The target was an Xcc1710-like domain-containing protein from Maricaulaceae, possibly a single domain of it.

Target sequence: MASELRVPAIDAFGDGGFRIGGVRKDGATLILDGAARAWTGAPDSPAGLAPEHFDDLIGARLRPDVVVLGAGARLVHPPADVRRAFREAGIGLEVMDTGSACRAYNLLASEARRVYAALLPV

Starting nanobody (VHH), numbered sequentially along the chain: EVQLVESGGGLVQPGGSLTLSCAASGFMSQIYAWAWYRQAPGKKRELVAGVDVDNWKYYMDSVKGRFTISRDNAKNSVYLQMNSLRAEDTAVYYCAAVETAYRISLYWGQGTLVTVSS

The two are predicted to dock like this:
Amino acid sequence: MASELRVPAIDAFGDGGFRIGGVRKDGATLILDGAARAWTGAPDSPAGLAPEHFDDLIGARLRPDVVVLGAGARLVHPPADVRRAFREAGIGLEVMDTGSACRAYNLLASEARRVYAALLPV
Amino acid sequence: EVQLVESGGGLVQPGGSLTLSCAASGFMSQIYAWAWYRQAPGKKRELVAGVDVDNWKYYMDSVKGRFTISRDNAKNSVYLQMNSLRAEDTAVYYCAAVETAYRISLYWGQGTLVTVSS
Repeated sequence: MASELRVPAIDAFGDGGFRIGGVRKDGATLILDGAARAWTGAPDSPAGLAPEHFDDLIGARLRPDVVVLGAGARLVHPPADVRRAFREAGIGLEVMDTGSACRAYNLLASEARRVYAALLPV
Repeated sequence: EVQLVESGGGLVQPGGSLTLSCAASGFMSQIYAWAWYRQAPGKKRELVAGVDVDNWKYYMDSVKGRFTISRDNAKNSVYLQMNSLRAEDTAVYYCAAVETAYRISLYWGQGTLVTVSS
């Protein structure tokens, strides 16, 4: 009884990037709509995050149930207005260090839940 | 053919303990991660706990400090020790094996019912 999800796995992280679905992505990365893409404009740390950095996730045509935020080498919480934006959109936000976020992303995806990711590199 | 078989569910009083077990057969490659999900009537299935190949562990907030996940690679098995059980823990618990080669694949067991009731 197997269920293959239509989302890429995060195979590796480190050295300023990720391997996602077997493909190397350098720098900050978003995962949505079954694919990884560059997270253009992402700040070096979560303290610089603003709601507009999440426009592609919050405004996605296929609405996520939860977004996993990889906050870099250690957990640093985003500003309160970011959490407010996710709350107002009805989208869960899970904040972790990037390594934990990658591992949690691979566990959180399921047929019953749509999970996207926003990942700062380590 | 991959098969997962859960056991250990049952009726228990609040504050009690149960151990859930799940064994896999038919796997050709290493299981990347094990997970326990649960589903209460009328609710979505939710991730309770997980453990990956490096023994990194995840717990949902409401079970932290009460539940412990562990794996036994020699027996190709995963366990969930549930202590200090509460009525809200009542659910069908599902074992899942997670593979992450390029795409995420989940293999599911049939589920085992846990009822916490006085």

All structures and changes in binding were predicted by computation, and none was measured.

The first candidate, I104Y/Y107W in the binder's CDR3, was predicted to destabilize the complex greatly. Binder I104 had formed backbone hydrogen bonds with target L5 and V7 and packed against both, along with A9, Y105 and N106, while binder Y107 lay against target A2. The mutant could not be placed reliably. Tyrosine may have been too bulky at 104, but the two mutations were not separated.

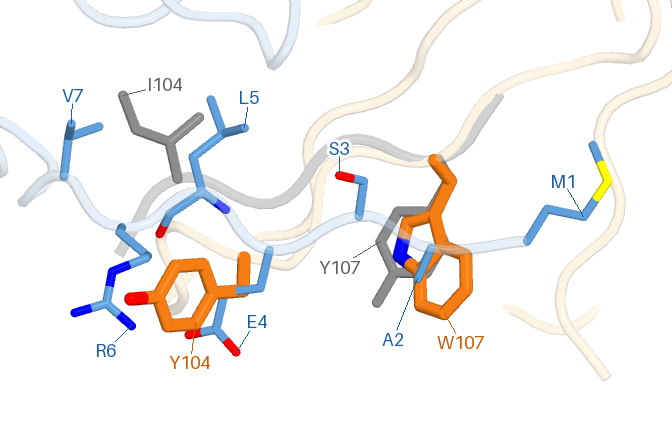
I104Y/Y107W overlaid on the parent pose near target M1 to V7, with old side chains in gray, new ones in orange and target residues in blue. Throughout, dashed lines are the polar contacts of just the one model drawn; the description keeps to bonds found in a majority of the models.

D54A, in CDR2, left the predicted stability essentially unchanged. Alanine gave up a salt bridge to target R103, and the binder's own R103 lost contact with target E4. The bridge appeared dispensable here, perhaps because binder D52 paired with the same arginine. The starting design remained the parent sequence.

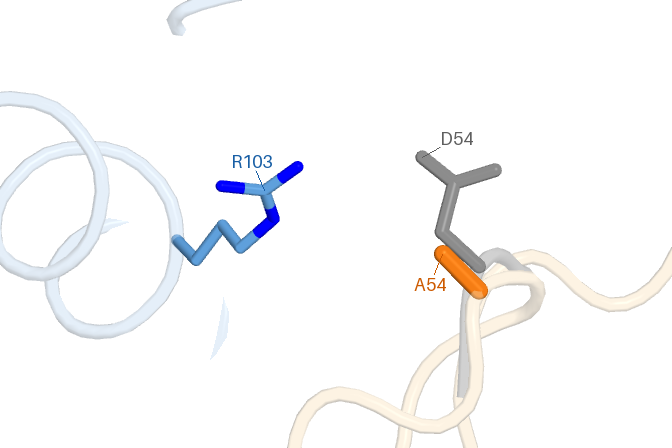
D54A beside target R103.

G50P/Y107W was predicted to destabilize the complex. Binder G50, in CDR2, had only grazed target L107, and the candidate gave no dependable binding geometry. Proline restricts the backbone and might have distorted the strand, although the larger ring near target A2 could also have contributed.

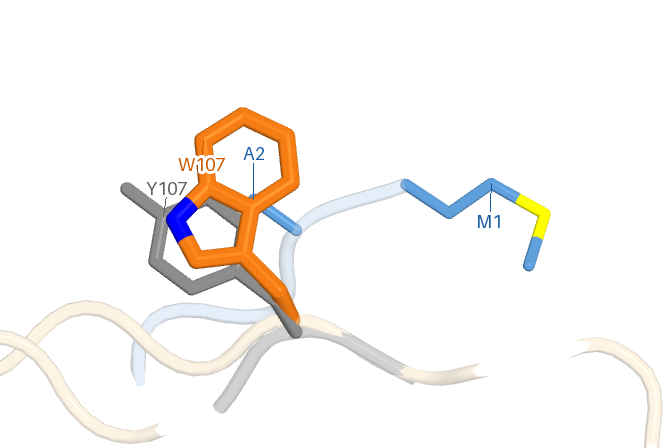
Y107W overlaid on the parent pose near target M1 and A2.

For G50P/Y107F, the predicted destabilization was large. Phenylalanine retained the ring that had met target A2 and removed only its hydroxyl, yet the binder's position was again uncertain. So conservative a change cast suspicion on the proline, which was not tested alone.

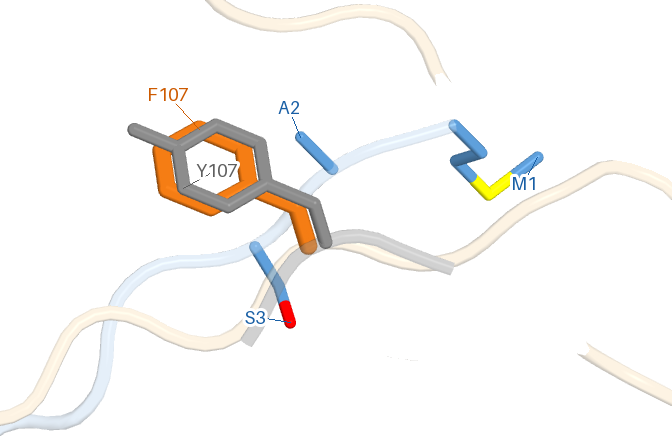
Y107F with target M1, A2 and S3.

G50S/Y107L was also expected to destabilize the complex severely. It added a small polar side chain near target L107 and removed the aromatic ring beside target A2, and no reliable interface emerged. Proline therefore could not explain all these losses, which might have reflected a need for binder G50, Y107 or both.

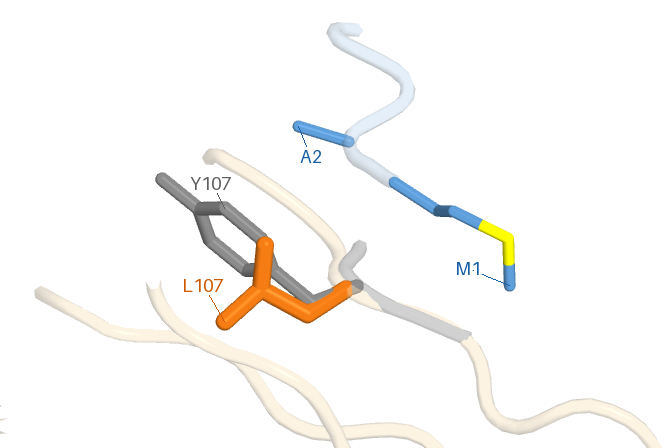
Y107L superimposed on the parent pose beside target M1 and A2.

D54E/R103Y was predicted to stabilize the complex and became the parent sequence. Binder E54 preserved the salt bridge to target R103. In CDR3, the arginine had rested against target E4, whereas the tyrosine lay along R6, V7 and P8. Neighboring binder I104 lost its contacts with target L5 and its packing against V7. The ring's fit along this loop plausibly supplied the gain, though a contribution from the longer acid could not be excluded.

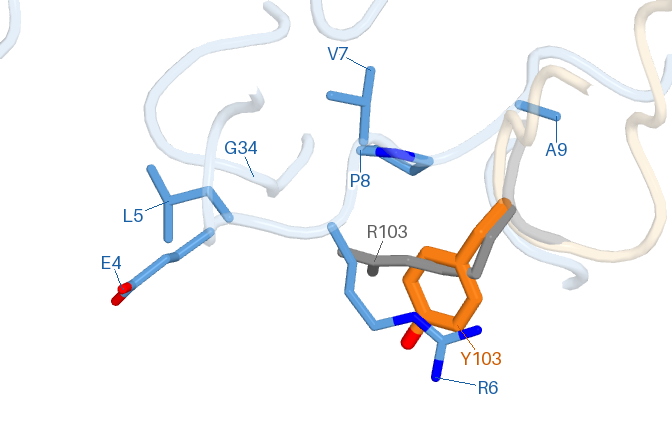
R103Y against the target segment from E4 to A9.

A large predicted destabilization followed Y58H/V98S. Both binder residues had made only glancing contacts, Y58 in CDR2 with target E94, L107 and L108, and V98 in CDR3 with target N106 and L107. These did not explain so large an effect, and the mutant's own contacts could not be established.

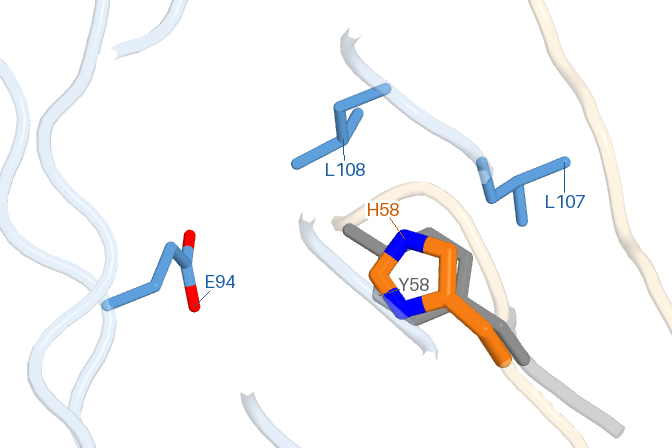
Y58H near target E94, L107 and L108.

D52W/Y103I strongly destabilized the modelled complex. The mutations removed a CDR2 acid that had paired with target R103 and the CDR3 ring that had covered target R6, V7 and P8. Either loss could have mattered, and there was no trustworthy pose to help distinguish them.

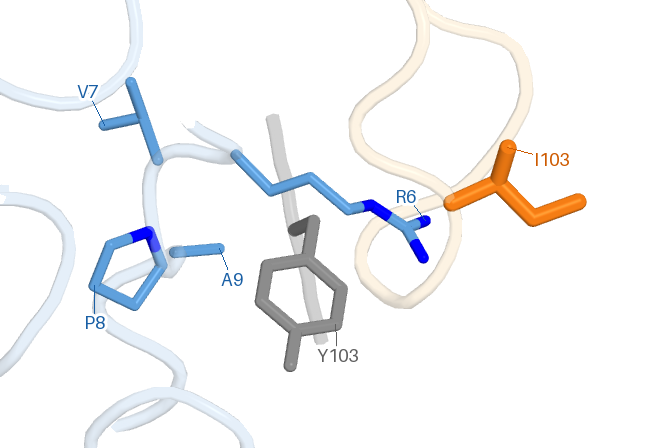
Y103I overlaid on the parent pose along target R6 to A9.

The single CDR3 mutation Y102G was predicted to stabilize the complex. Glycine surrendered the tyrosine's packing against target G21 and G22 but kept the backbone hydrogen bond to A9, and binder I104 gained contact with target P8. A small, flexible residue may have let CDR3 settle more closely against the target loop. This candidate became the parent sequence.

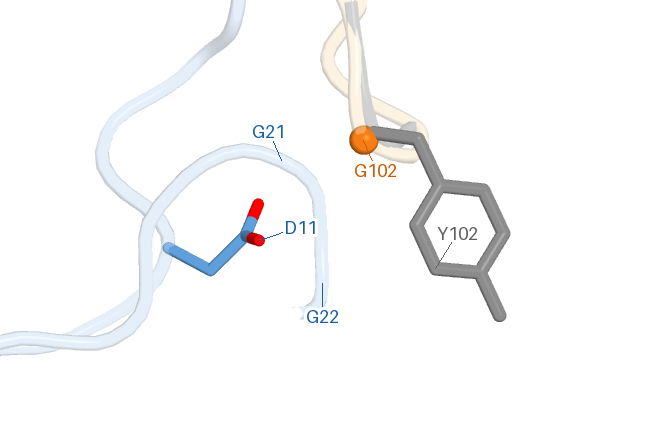
Y102G near target D11, G21 and G22.

W56F/T100L was computed to destabilize the complex. In CDR2, F56 lost the tryptophan's hydrogen bond to target S100, kept its packing against S100, R103 and A104, and reached L107. In CDR3, L100 retained contact with target A9 and added N106. Binder Y32 meanwhile lost contact with target N106, and binder Y37 met target S110. The added packing brought no net benefit, possibly because leucine crowded the area around target N106.

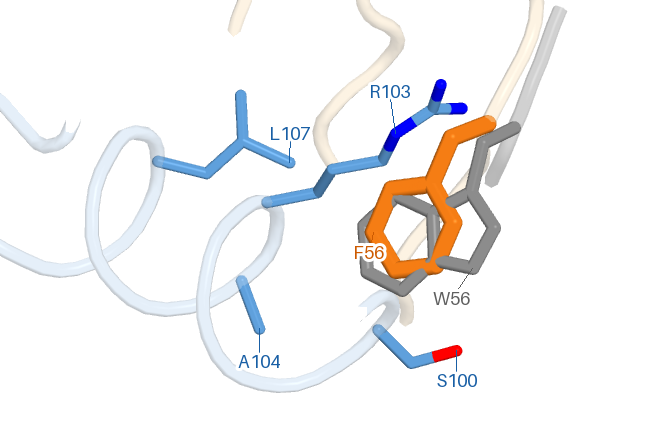
W56F against target S100, R103, A104 and L107.

With E54W, the prediction was again destabilization. The salt bridge to target R103 disappeared, and tryptophan found no lasting contact in its place. Because alanine had been tolerated here in an earlier parent, the cost may have come partly from leaving a bulky hydrophobic ring without a partner.

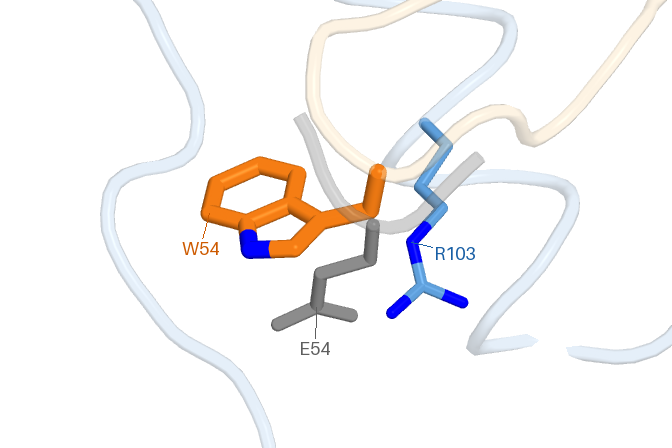
E54W beside target R103.

G102L/I104R was predicted to destabilize the complex sharply. Both positions kept their backbone hydrogen bonds, and binder L102 touched target G21. Binder R104 hydrogen-bonded to the backbone of target N106 and A109 but lost the isoleucine's packing against P8 and A9. Among other shifts, binder Y103 lost contact with target R6. The new polar bonds may not have repaid the cost of placing a charge in a largely nonpolar site, although glycine was lost at the same time.

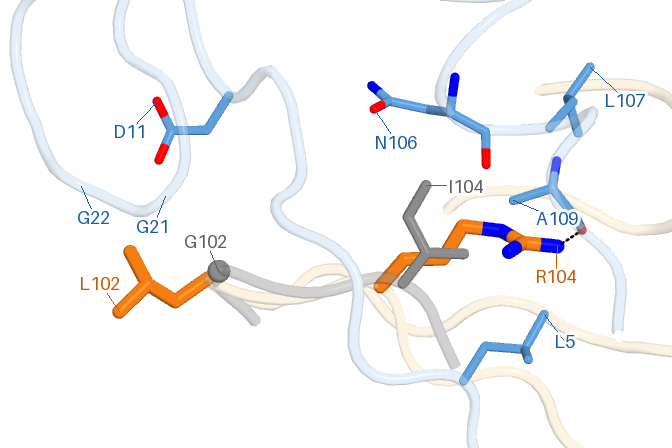
G102L/I104R with target residues including G21, N106 and A109.

G102K/I104V also destabilized the predicted complex. The backbone hydrogen bonds persisted, and binder K102 reached target G21. The shorter V104 contacted target A9 and A109 but no longer P8 or N106, while binder Y103 and Y32 lost those same two residues, respectively. Valine may have underfilled the site, or lysine may have undone the advantage of glycine.

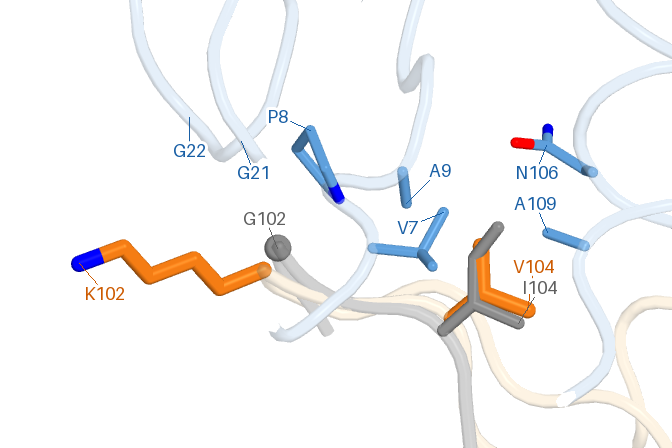
G102K/I104V among target V7, P8, A9, G21, N106 and A109.

S29F/W56F was predicted to stabilize the complex and was carried forward as the parent sequence. Binder position 29, in CDR1, had no persistent target contact before or after. Binder F56 again exchanged the hydrogen bond to target S100 for packing against L107. Binder Y37 and Y103 gained contacts with target S110 and G21, respectively, while binder Y32 and T100 lost theirs with target N106 and A9. Since W56F had also appeared in a destabilizing pair, the accompanying mutation evidently mattered: T100L may have masked a benefit, or S29F may have helped indirectly.

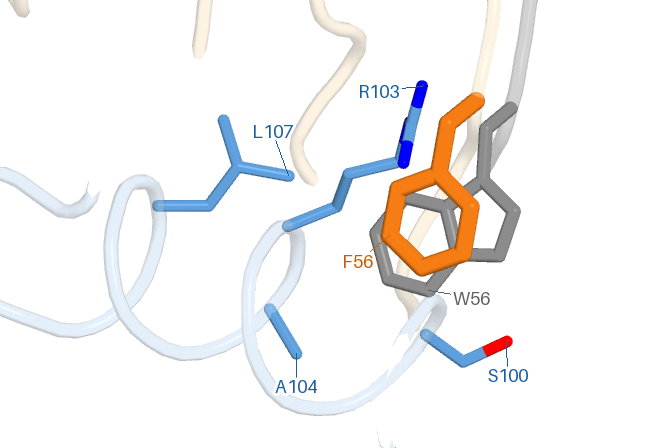
W56F alongside target S100, R103, A104 and L107.

A101W/G102T produced a large predicted destabilization. Binder A101 had only brushed target D11, while the backbone of binder G102 had hydrogen-bonded to target A9 and D11. The candidate could not be positioned with confidence. A bulky ring next to a β-branched residue may have prevented the CDR3 conformation that made these bonds.

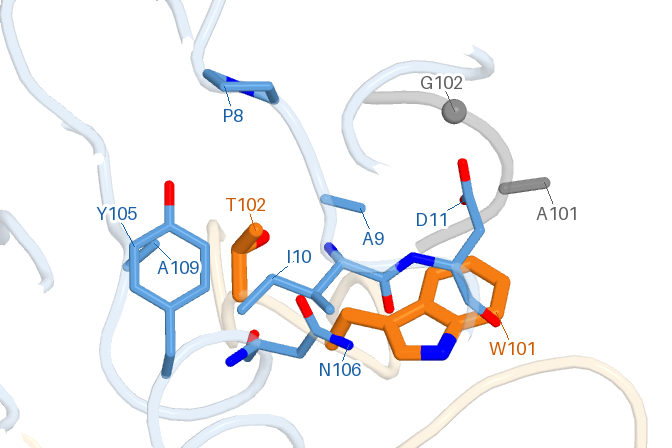
A101W/G102T overlaid on the parent pose near target P8 to D11, Y105, N106 and A109.

Y58N/G102T was likewise predicted to destabilize the complex greatly. In the parent sequence, binder Y58 hydrogen-bonded to target E94 and packed against A104 and L108, a span that asparagine was unlikely to cover. No reliable pose was obtained. Both candidates carrying G102T fared poorly, consistent with a preference for glycine, but neither isolated it.

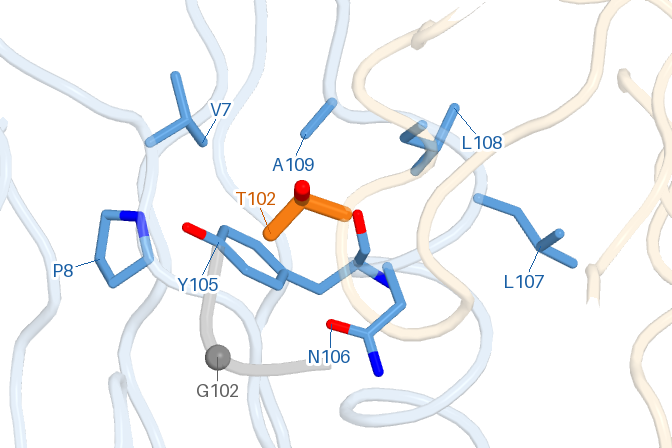
G102T superimposed on the parent pose near target V7, P8 and Y105 to A109.

The best design carried S29F/D54E/W56F/Y102G/R103Y. Its interface was modelled with confidence, and its complex was predicted to be far more stable than that of the starting nanobody.

Final sequence: EVQLVESGGGLVQPGGSLTLSCAASGFMFQIYAWAWYRQAPGKKRELVAGVDVENFKYYMDSVKGRFTISRDNAKNSVYLQMNSLRAEDTAVYYCAAVETAGYISLYWGQGTLVTVSS

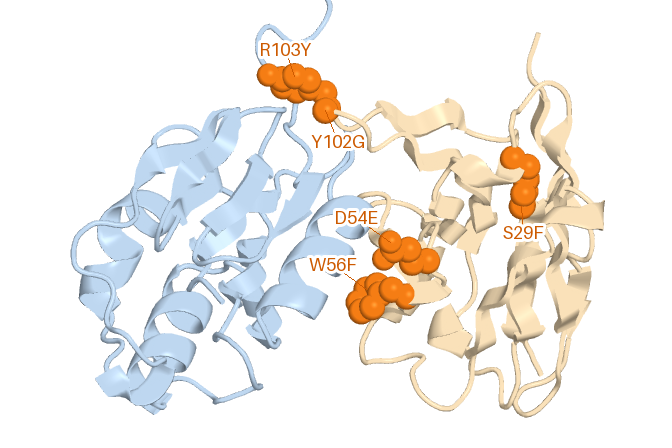
The final complex, with the target in pale blue, the binder in pale orange and side chains that differ from the start as orange spheres.

Overall, the predictions favored a CDR3 that paired its backbone with target V7 and A9. They preferred glycine at binder 102, the only stabilizing mutation tested alone, followed by tyrosine at 103 over target R6 to P8 and isoleucine at 104 between that loop and target N106 and A109. At the target helix, the favored binder offered acids at 52 and 54 to target R103, an aromatic ring at 56 to the surface from target S100 to L107, and tyrosine at 58 to target E94, A104 and L108. The unmutated framework completed the interface, with binder Y37 and L47 meeting target L107, binder K44 pairing with target D65, and binder W108 hydrogen-bonding to target E111.

The predictions disfavored tryptophan at binder 54. On the less direct evidence of paired mutations, they also argued against replacing binder G50, D52, Y58, V98, G102, Y103, I104 or Y107, and against adding bulk at 100 or 101. Extra side-chain contacts did not by themselves stabilize the modelled complex, and a close fit of the CDR3 backbone appeared to matter more.